Q: The target is Immunity protein 42 from Flavobacteriaceae: MIVGNKKSFAVEFTQSESNPKMGYGKVWIQNEFYGTKEDLIYFQGYLISLLDELINTKEIDFEFEKLSDSELFECFENKPNRDDYLIRGATFTDDFIAYGFEKNGDVNLIWKIRNDKEILFSDLIDYETEIKFCHTEKLEIENIKSELQEKNSL

The starting minibinder is: SVIEEHPEDFIDLFEMKLDLVYKAENRAEGIKELKWAERLFKRLIKERSFRENPKGQALTKLFYRYKEYYSQ

Co-folded model of the target and the binder:
């Protein structure tokens, strides 16, 4: 099942037959996906919690607003502000390194797949190693979270 | 923490992950499922609500039994 639009922001998920609170899921931002759909998760504690983390991203500090995408990623990788922008996620996102921030009402996510060990999930084996930078309106994430909880009982 | 807000659901998830280990069709699949269950276990064991829960304690024993089995 897909809620939202993959070209802007969407959640893709499949509920477990034995427990509808559990299942598989990932997010889509600008046609790029983040997370693996092969890890069994608790939707409220994993997927919804990730959406909350994205909604609550810190406004980017003025000193970083002039940087390019690659400069931002390198800057966030290095002290001192790494922990302020790190997107922690959960086990279904552990194969990624990600940073998030708010700018002009948009939520921005910068991430790449980790390649320092073997990837066990089949949906991630061919994942591009390049840094990805995507953004979407904060309101769109909020609306999709509400739809997931109200219409889909997540 | 979100685990402390929903401790029973996280324990139920851990039980379901260990059931995937039990149901694995071969050794390679079992090792993969156990590694995924371990990712969750490392977070759960930090929480008092898990360590003090009798079901959490029983599942911890089962997890280590699988760890021992696959270490041979």
């Amino acid at each position: 099942m897909i809620v939202g639009n993959k070209k802007s922001f969407a959640v893709e998920f499949t509920q477990s037959e034995s427990n509808p609170k559990m299942g598989y899921g990932k997010v889509w931002i600008q046609n790029e996906f983040y997370g693996t759909k092969e890890d069994l998760i608790y939707f409220q504690g994993y997927l919804i919690s990730l959406l909350d983390e994205l909604i609550n991203t810190k406004e980017i500090d003025f000193e970083f607003e002039k940087l390019s995408d690659s400069e931002l990623f390198e800057c966030f990788e290095n002290k001192p502000n790494r922990d302020d922008y790190l997107i922690r996620g959960a086990t279904f996102t552990d194969d990624f390194i990600a940073y998030g921030f708010e700018k002009n009402g948009d939520v921005n996510l910068i991430w790449k797949i980790r390649n320092d060990k073997e990837i066990l999930f089949s949906d991630l084996i061919d994942y591009e190693t390049e840094i990805k930078f995507c953004h979407t309106e904060k309101l769109e994430i909020e609306n999709i979270k509400s739809e997931l909880q109200e219409k889909n009982s997540l | 923490s979100v685990i402390e807000e929903h401790p029973e659901d996280f324990i139920d998830l851990f039980e379901m992950k260990l059931d995937l280990v039990y149901k694995a069709e071969n050794r390679a699949e079992g090792i993969k499922e156990l590694k995924w269950a371990e990712r969750l276990f490392k977070r759960l064991i930090k929480e008092r609500s898990f360590r003090e829960n009798p079901k959490g304690q029983a599942l911890t024993k089962l997890f280590y039994r699988y760890k021992e089995y696959y270490s041979q």

A: All structures and outcomes here come from comparing computed predictions, not from measurement.

Q: The first trial puts H6R+R43Y into the binder. H6 hydrogen-bonds to target Y42 and rests against Y42 and Q44, while R43 grazes target G89 and A90. Is the pair tolerated without loss of predicted affinity?

A: No, predicted affinity falls sharply, so the start remains the incumbent, or best design so far. R6 keeps the hydrogen bond but stops packing against target Y42, and Y43 meets target T91. Either substitution could be responsible.

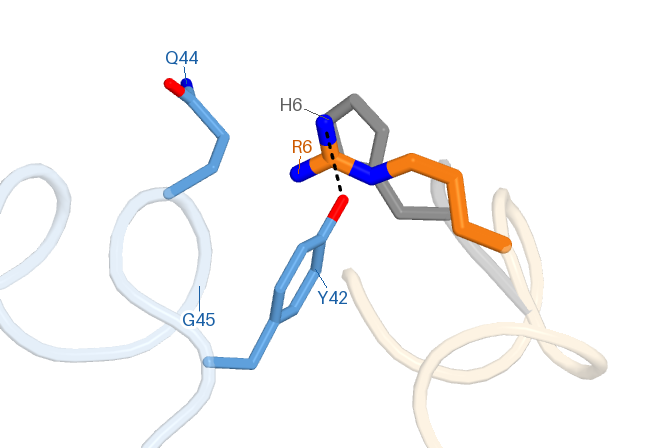
H6R beside target Y42, Q44 and G45, with the old side chain gray, the new one orange and target residues blue. The close-ups each come from a single predicted structure, whose polar contacts are dashed; the discussion ignores those that don't recur across predictions.

Q: Binder L13 nestles among target M22, L40, I41 and Y46. Does L13R compromise recognition?

A: Yes, predicted recognition suffers badly. The variant cannot be placed reliably, probably because this hydrophobic patch accommodates a charge poorly.

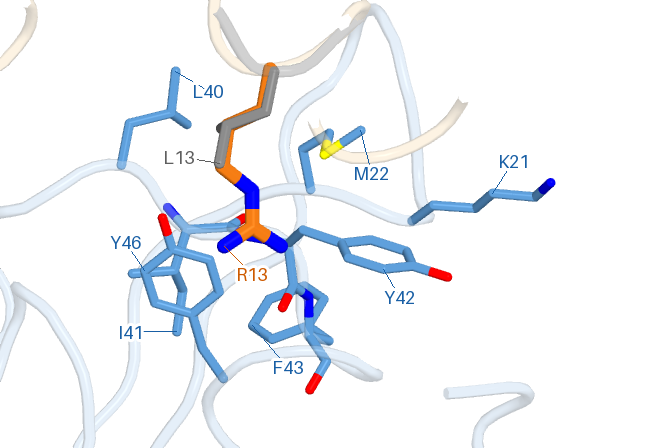
L13R overlaid on the earlier pose, near target M22, L40, I41 and Y46.

Q: Does R43K, where the binder only brushes target G89 and A90, weaken or strengthen the association?

A: It is predicted to do neither, and the incumbent stays. K43 reaches target T91, while binder K32 loses target L120.

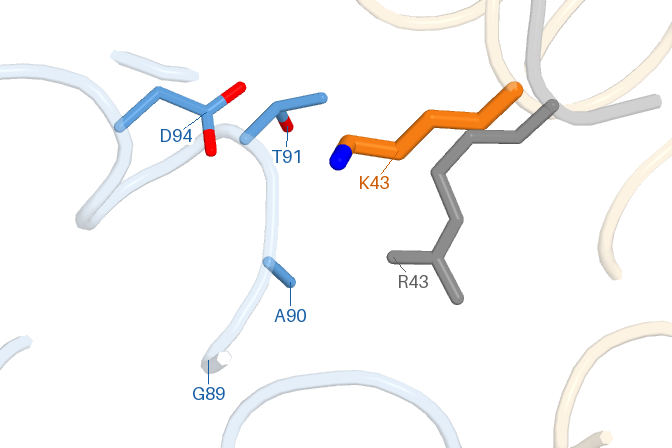
R43K with target G89, A90, T91 and D94.

Q: Next is K32P+R39Q+L40F. Binder K32 touches target L120; R39 contacts target T91 and pairs with D95, near the like charge of K117; binder L40 skims target Y46 and T91. Does predicted binding improve on the incumbent?

A: No, predicted binding declines steeply. P32 has no lasting contact, Q39 and F40 only graze the target, and binder H6 loses its hydrogen bond. The missing salt bridge and a proline within the second helix are both plausible causes.

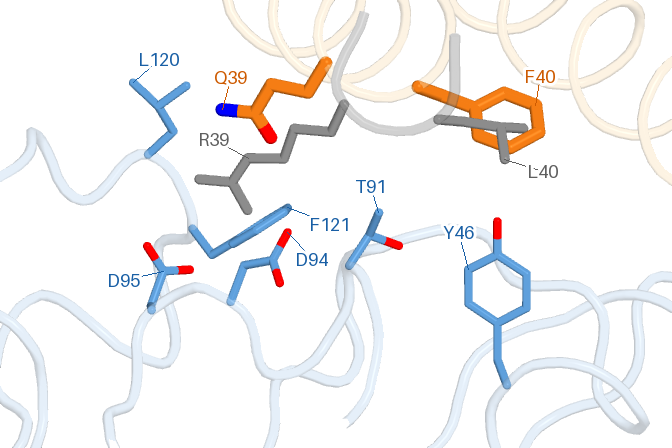
R39Q+L40F with target Y46, T91, D95 and L120.

Q: Binder V2 touches target G45, D12 grazes target M22, and L20 lies against target L40. Is V2I+D12T+L20M tolerated?

A: Yes, and predicted affinity even improves, making this the incumbent. I2 and M20 keep the same partners, while T12 settles against target M22. Closer nonpolar packing may help, though no single substitution can take credit.

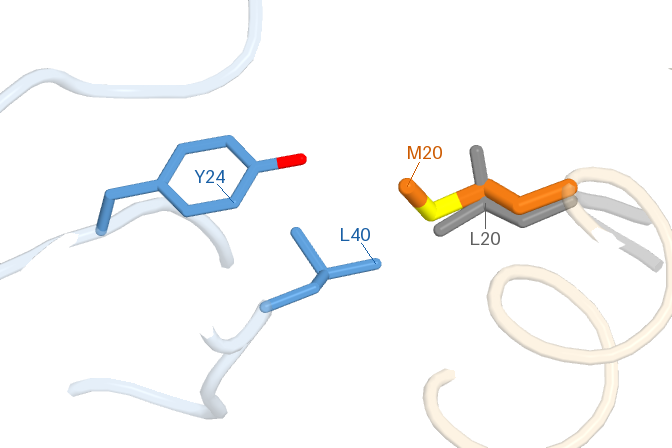
L20M with target Y24 and L40.

Q: Binder D9 forms a salt bridge with target K21, and packs and hydrogen-bonds with Y42. Binder R43 now touches target A90 and pairs with D94. Does D9N+R43K compromise recognition?

A: No, predicted recognition improves, and both carry forward. N9 keeps target Y42 but loses K21; K43 keeps target D94 and shifts to T91. Binder L40 gains target Y46, while H6, L13 and R39 each shed some packing. These mixed changes do not clearly explain the gain.

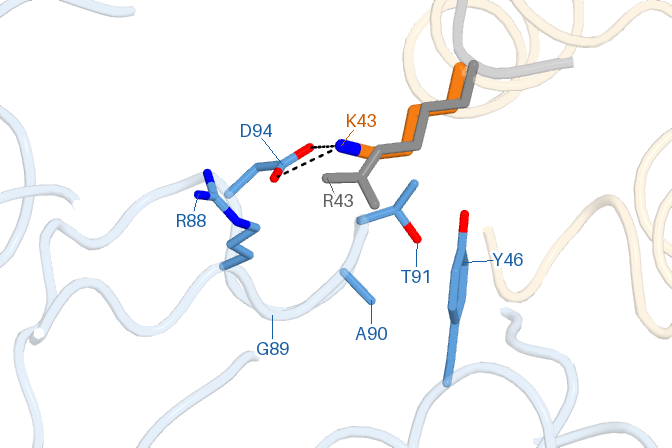
R43K with target A90, T91 and D94.

Q: Binder W36 lies against target L120 and F121 and hydrogen-bonds to the L120 backbone. Does W36R weaken or strengthen the association?

A: It strengthens the predicted association and joins the incumbent. R36 preserves those contacts, binder K35 gains packing with target E118, and R39 reaches target L120 and the E118 backbone. Arginine may leave its neighbors freer to engage this loop.

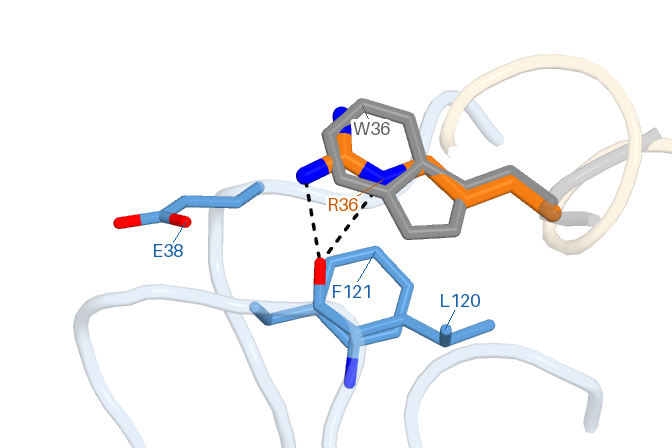
W36R with target E38, L120 and F121.

Q: Now consider L13K+K35A+R39Y. L13 contacts target M22, L40 and I41. K35 and R39 both touch target L120 and form salt bridges to its E118 and D95, respectively. Is predicted binding better than the incumbent's?

A: No, predicted binding is far poorer, and no dependable pose emerges. A charge at position 13 is again suspect, but two salt-bridging side chains also disappear.

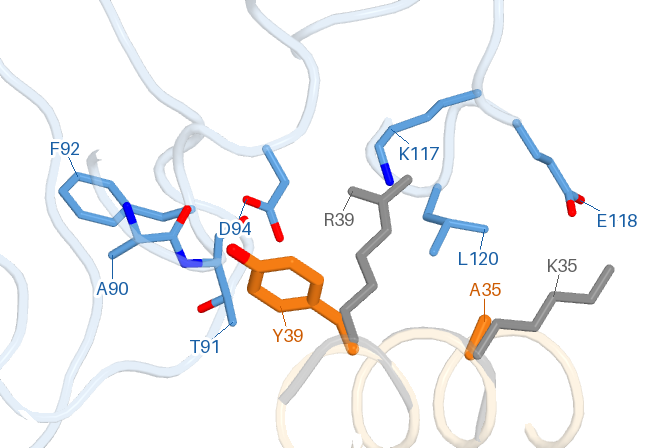
K35A+R39Y overlaid on the earlier pose, near target T91, E118 and L120.

Q: Binder H6 packs and hydrogen-bonds with target Y42, and K35 engages target E118 and L120. Is H6I+K35R tolerated?

A: No, predicted affinity drops. R35 retains lysine's contacts, but I6 finds no steady partner and binder I2 leaves target G45. That makes H6I the likelier cause.

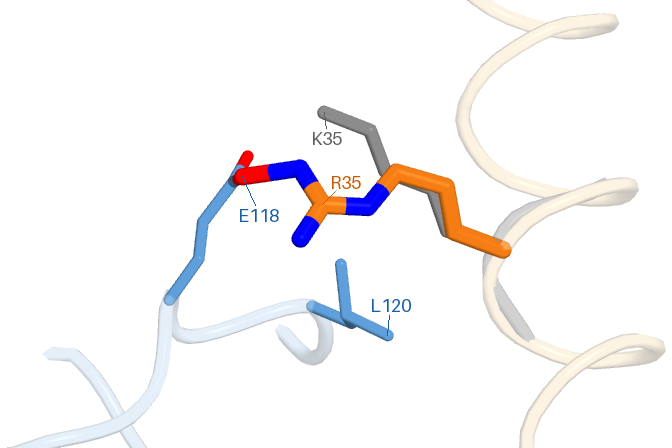
K35R with target E118 and L120.

Q: K35Y+R39I replaces the binder's salt-bridge partners for target E118 and D95. Does it compromise recognition?

A: Yes, severely, in the prediction. Y35 touches target L120 and I39 touches target T91, but both salt bridges and the hydrogen bond to the E118 backbone vanish. Packing seems a poor replacement for charge pairing here.

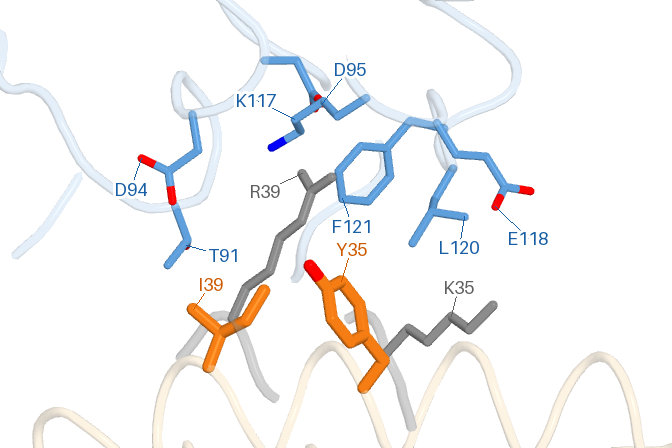
K35Y+R39I with target T91, D95, E118 and L120.

Q: Binder F10 sits against target Y42, G45 and Y46, while K35 pairs with target E118. Does F10L+K35E weaken or strengthen the association?

A: It greatly weakens the modelled association. L10 only brushes the two tyrosines, and E35 puts a negative charge near target E118. Lost aromatic packing and repulsion may both contribute.

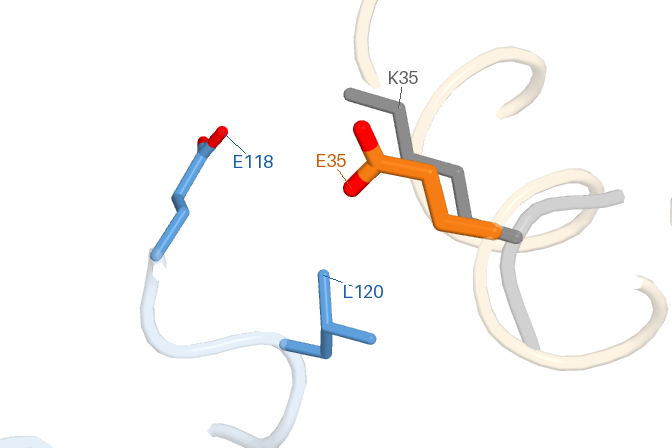
K35E with target E118 and L120.

Q: Does K35R alone, at that contact with target E118 and L120, improve predicted binding?

A: No, predicted binding is on a par, so K35 stays. Arginine keeps the salt bridge and the contact with target L120, suggesting that either positive side chain serves. This also points to H6I as the cause of the H6I+K35R decline.

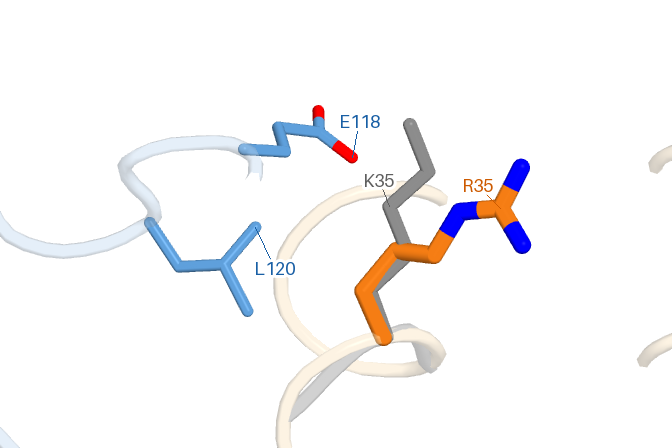
K35R beside target E118 and L120.

Q: Binder N9 packs and hydrogen-bonds with target Y42. Is the reversion N9D tolerated?

A: Yes, with predicted affinity about unchanged, and the incumbent keeps N9. D9 holds target Y42 and regains the salt bridge to K21 without evident benefit. R43K may therefore have driven the D9N+R43K gain, although it made no difference in the starting design.

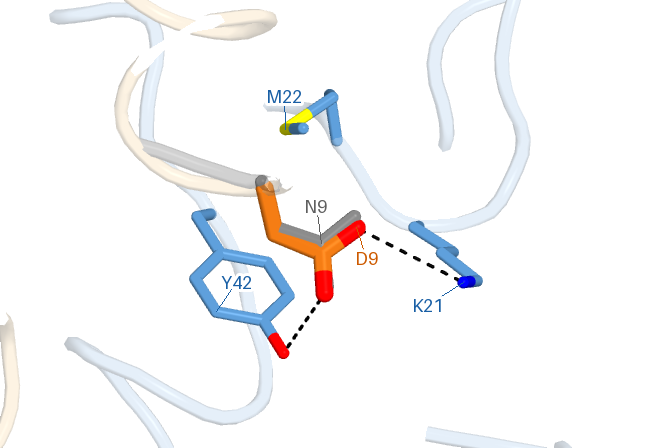
N9D with target K21, M22 and Y42.

Q: Binder L13 occupies the hydrophobic patch. K17 pairs with target D39, lies against target L40 and hydrogen-bonds to its backbone. Does L13R+K17R compromise recognition?

A: Yes, predicted recognition is heavily compromised, and the binder's placement is uncertain. L13R did similar damage alone, so this says little about K17R.

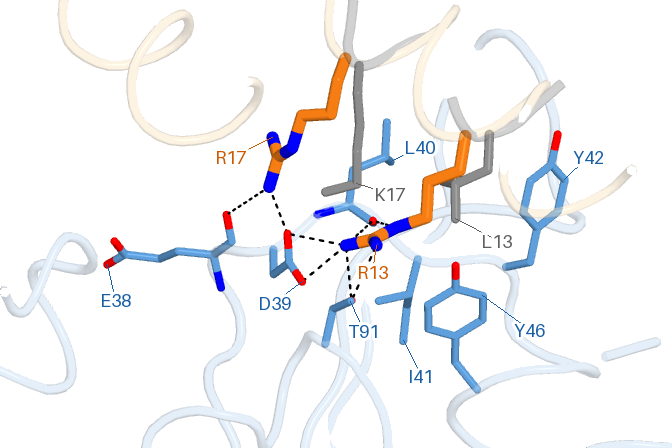
L13R+K17R with target D39, L40, I41 and Y46.

Q: Binder I2 touches target G45, P7 has no stable partner, and T12 touches target M22. Does I2V+P7M+T12D weaken or strengthen the association?

A: Neither, by prediction, and the incumbent stands. V2 keeps target G45, M7 stays unengaged, and D12 only skims target M22. Undoing V2I and D12T at little cost hints that L20M supplied the earlier gain, though no trial isolates it.

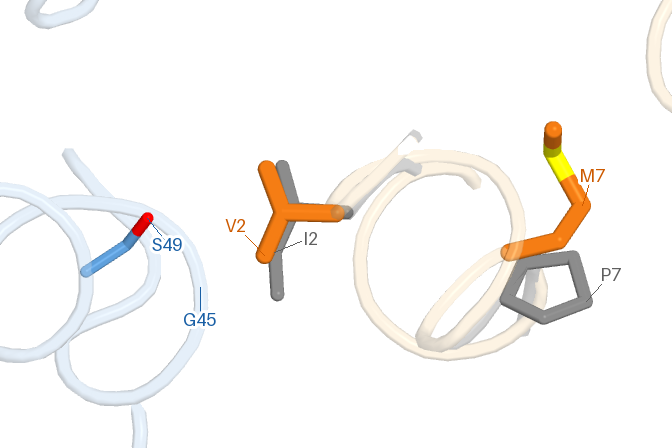
I2V+P7M with target G45 and S49.

Q: Binder K17 holds target D39 and L40, and R36 holds target L120 and F121. Does K17P+R36W improve predicted binding over the incumbent?

A: No, predicted binding declines greatly, leaving no trustworthy pose. Proline cannot form the salt bridge and probably distorts the first helix, while R36W undoes a favorable substitution.

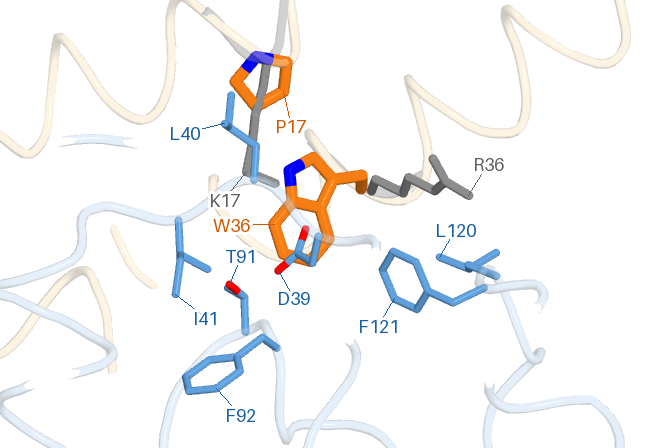
K17P+R36W overlaid on the earlier pose, near target D39, L40, L120 and F121.

Q: Which design is best overall?

A: The incumbent, carrying V2I+D9N+D12T+L20M+W36R+R43K, is predicted to bind far better than the start, with a confidently modelled interface: SIIEEHPENFITLFEMKLDMVYKAENRAEGIKELKRAERLFKKLIKERSFRENPKGQALTKLFYRYKEYYSQ

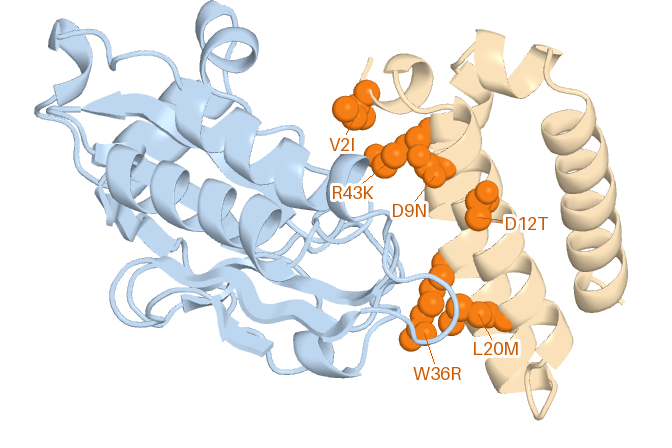
The final complex, with the target pale blue, the binder pale orange and side chains that differ from the start as orange spheres.

Q: What does this target want from a binder?

A: The predictions favor a nonpolar face on the binder's first helix, with F10 against target Y42, G45 and Y46, and with L13, M16 and M20 covering the patch formed by target M22, L40 and I41. Polar groups border it: binder H6 and either asparagine or aspartate at position 9 hydrogen-bond to target Y42, while K17 pairs with target D39.

On the second helix, they favor long, positive side chains: lysine or arginine at 35 for target E118, R36 against target L120 and F121, R39 for target D95, and K43 for target D94. Among these, binder L40 packs against target Y46 and T91.

The clearest thing to avoid is a positive charge at binder position 13. Prolines at 17 or 32, replacing H6 or F10, and removing the positive charges at 35 and 39 also look unfavorable, though that evidence comes only from combined substitutions.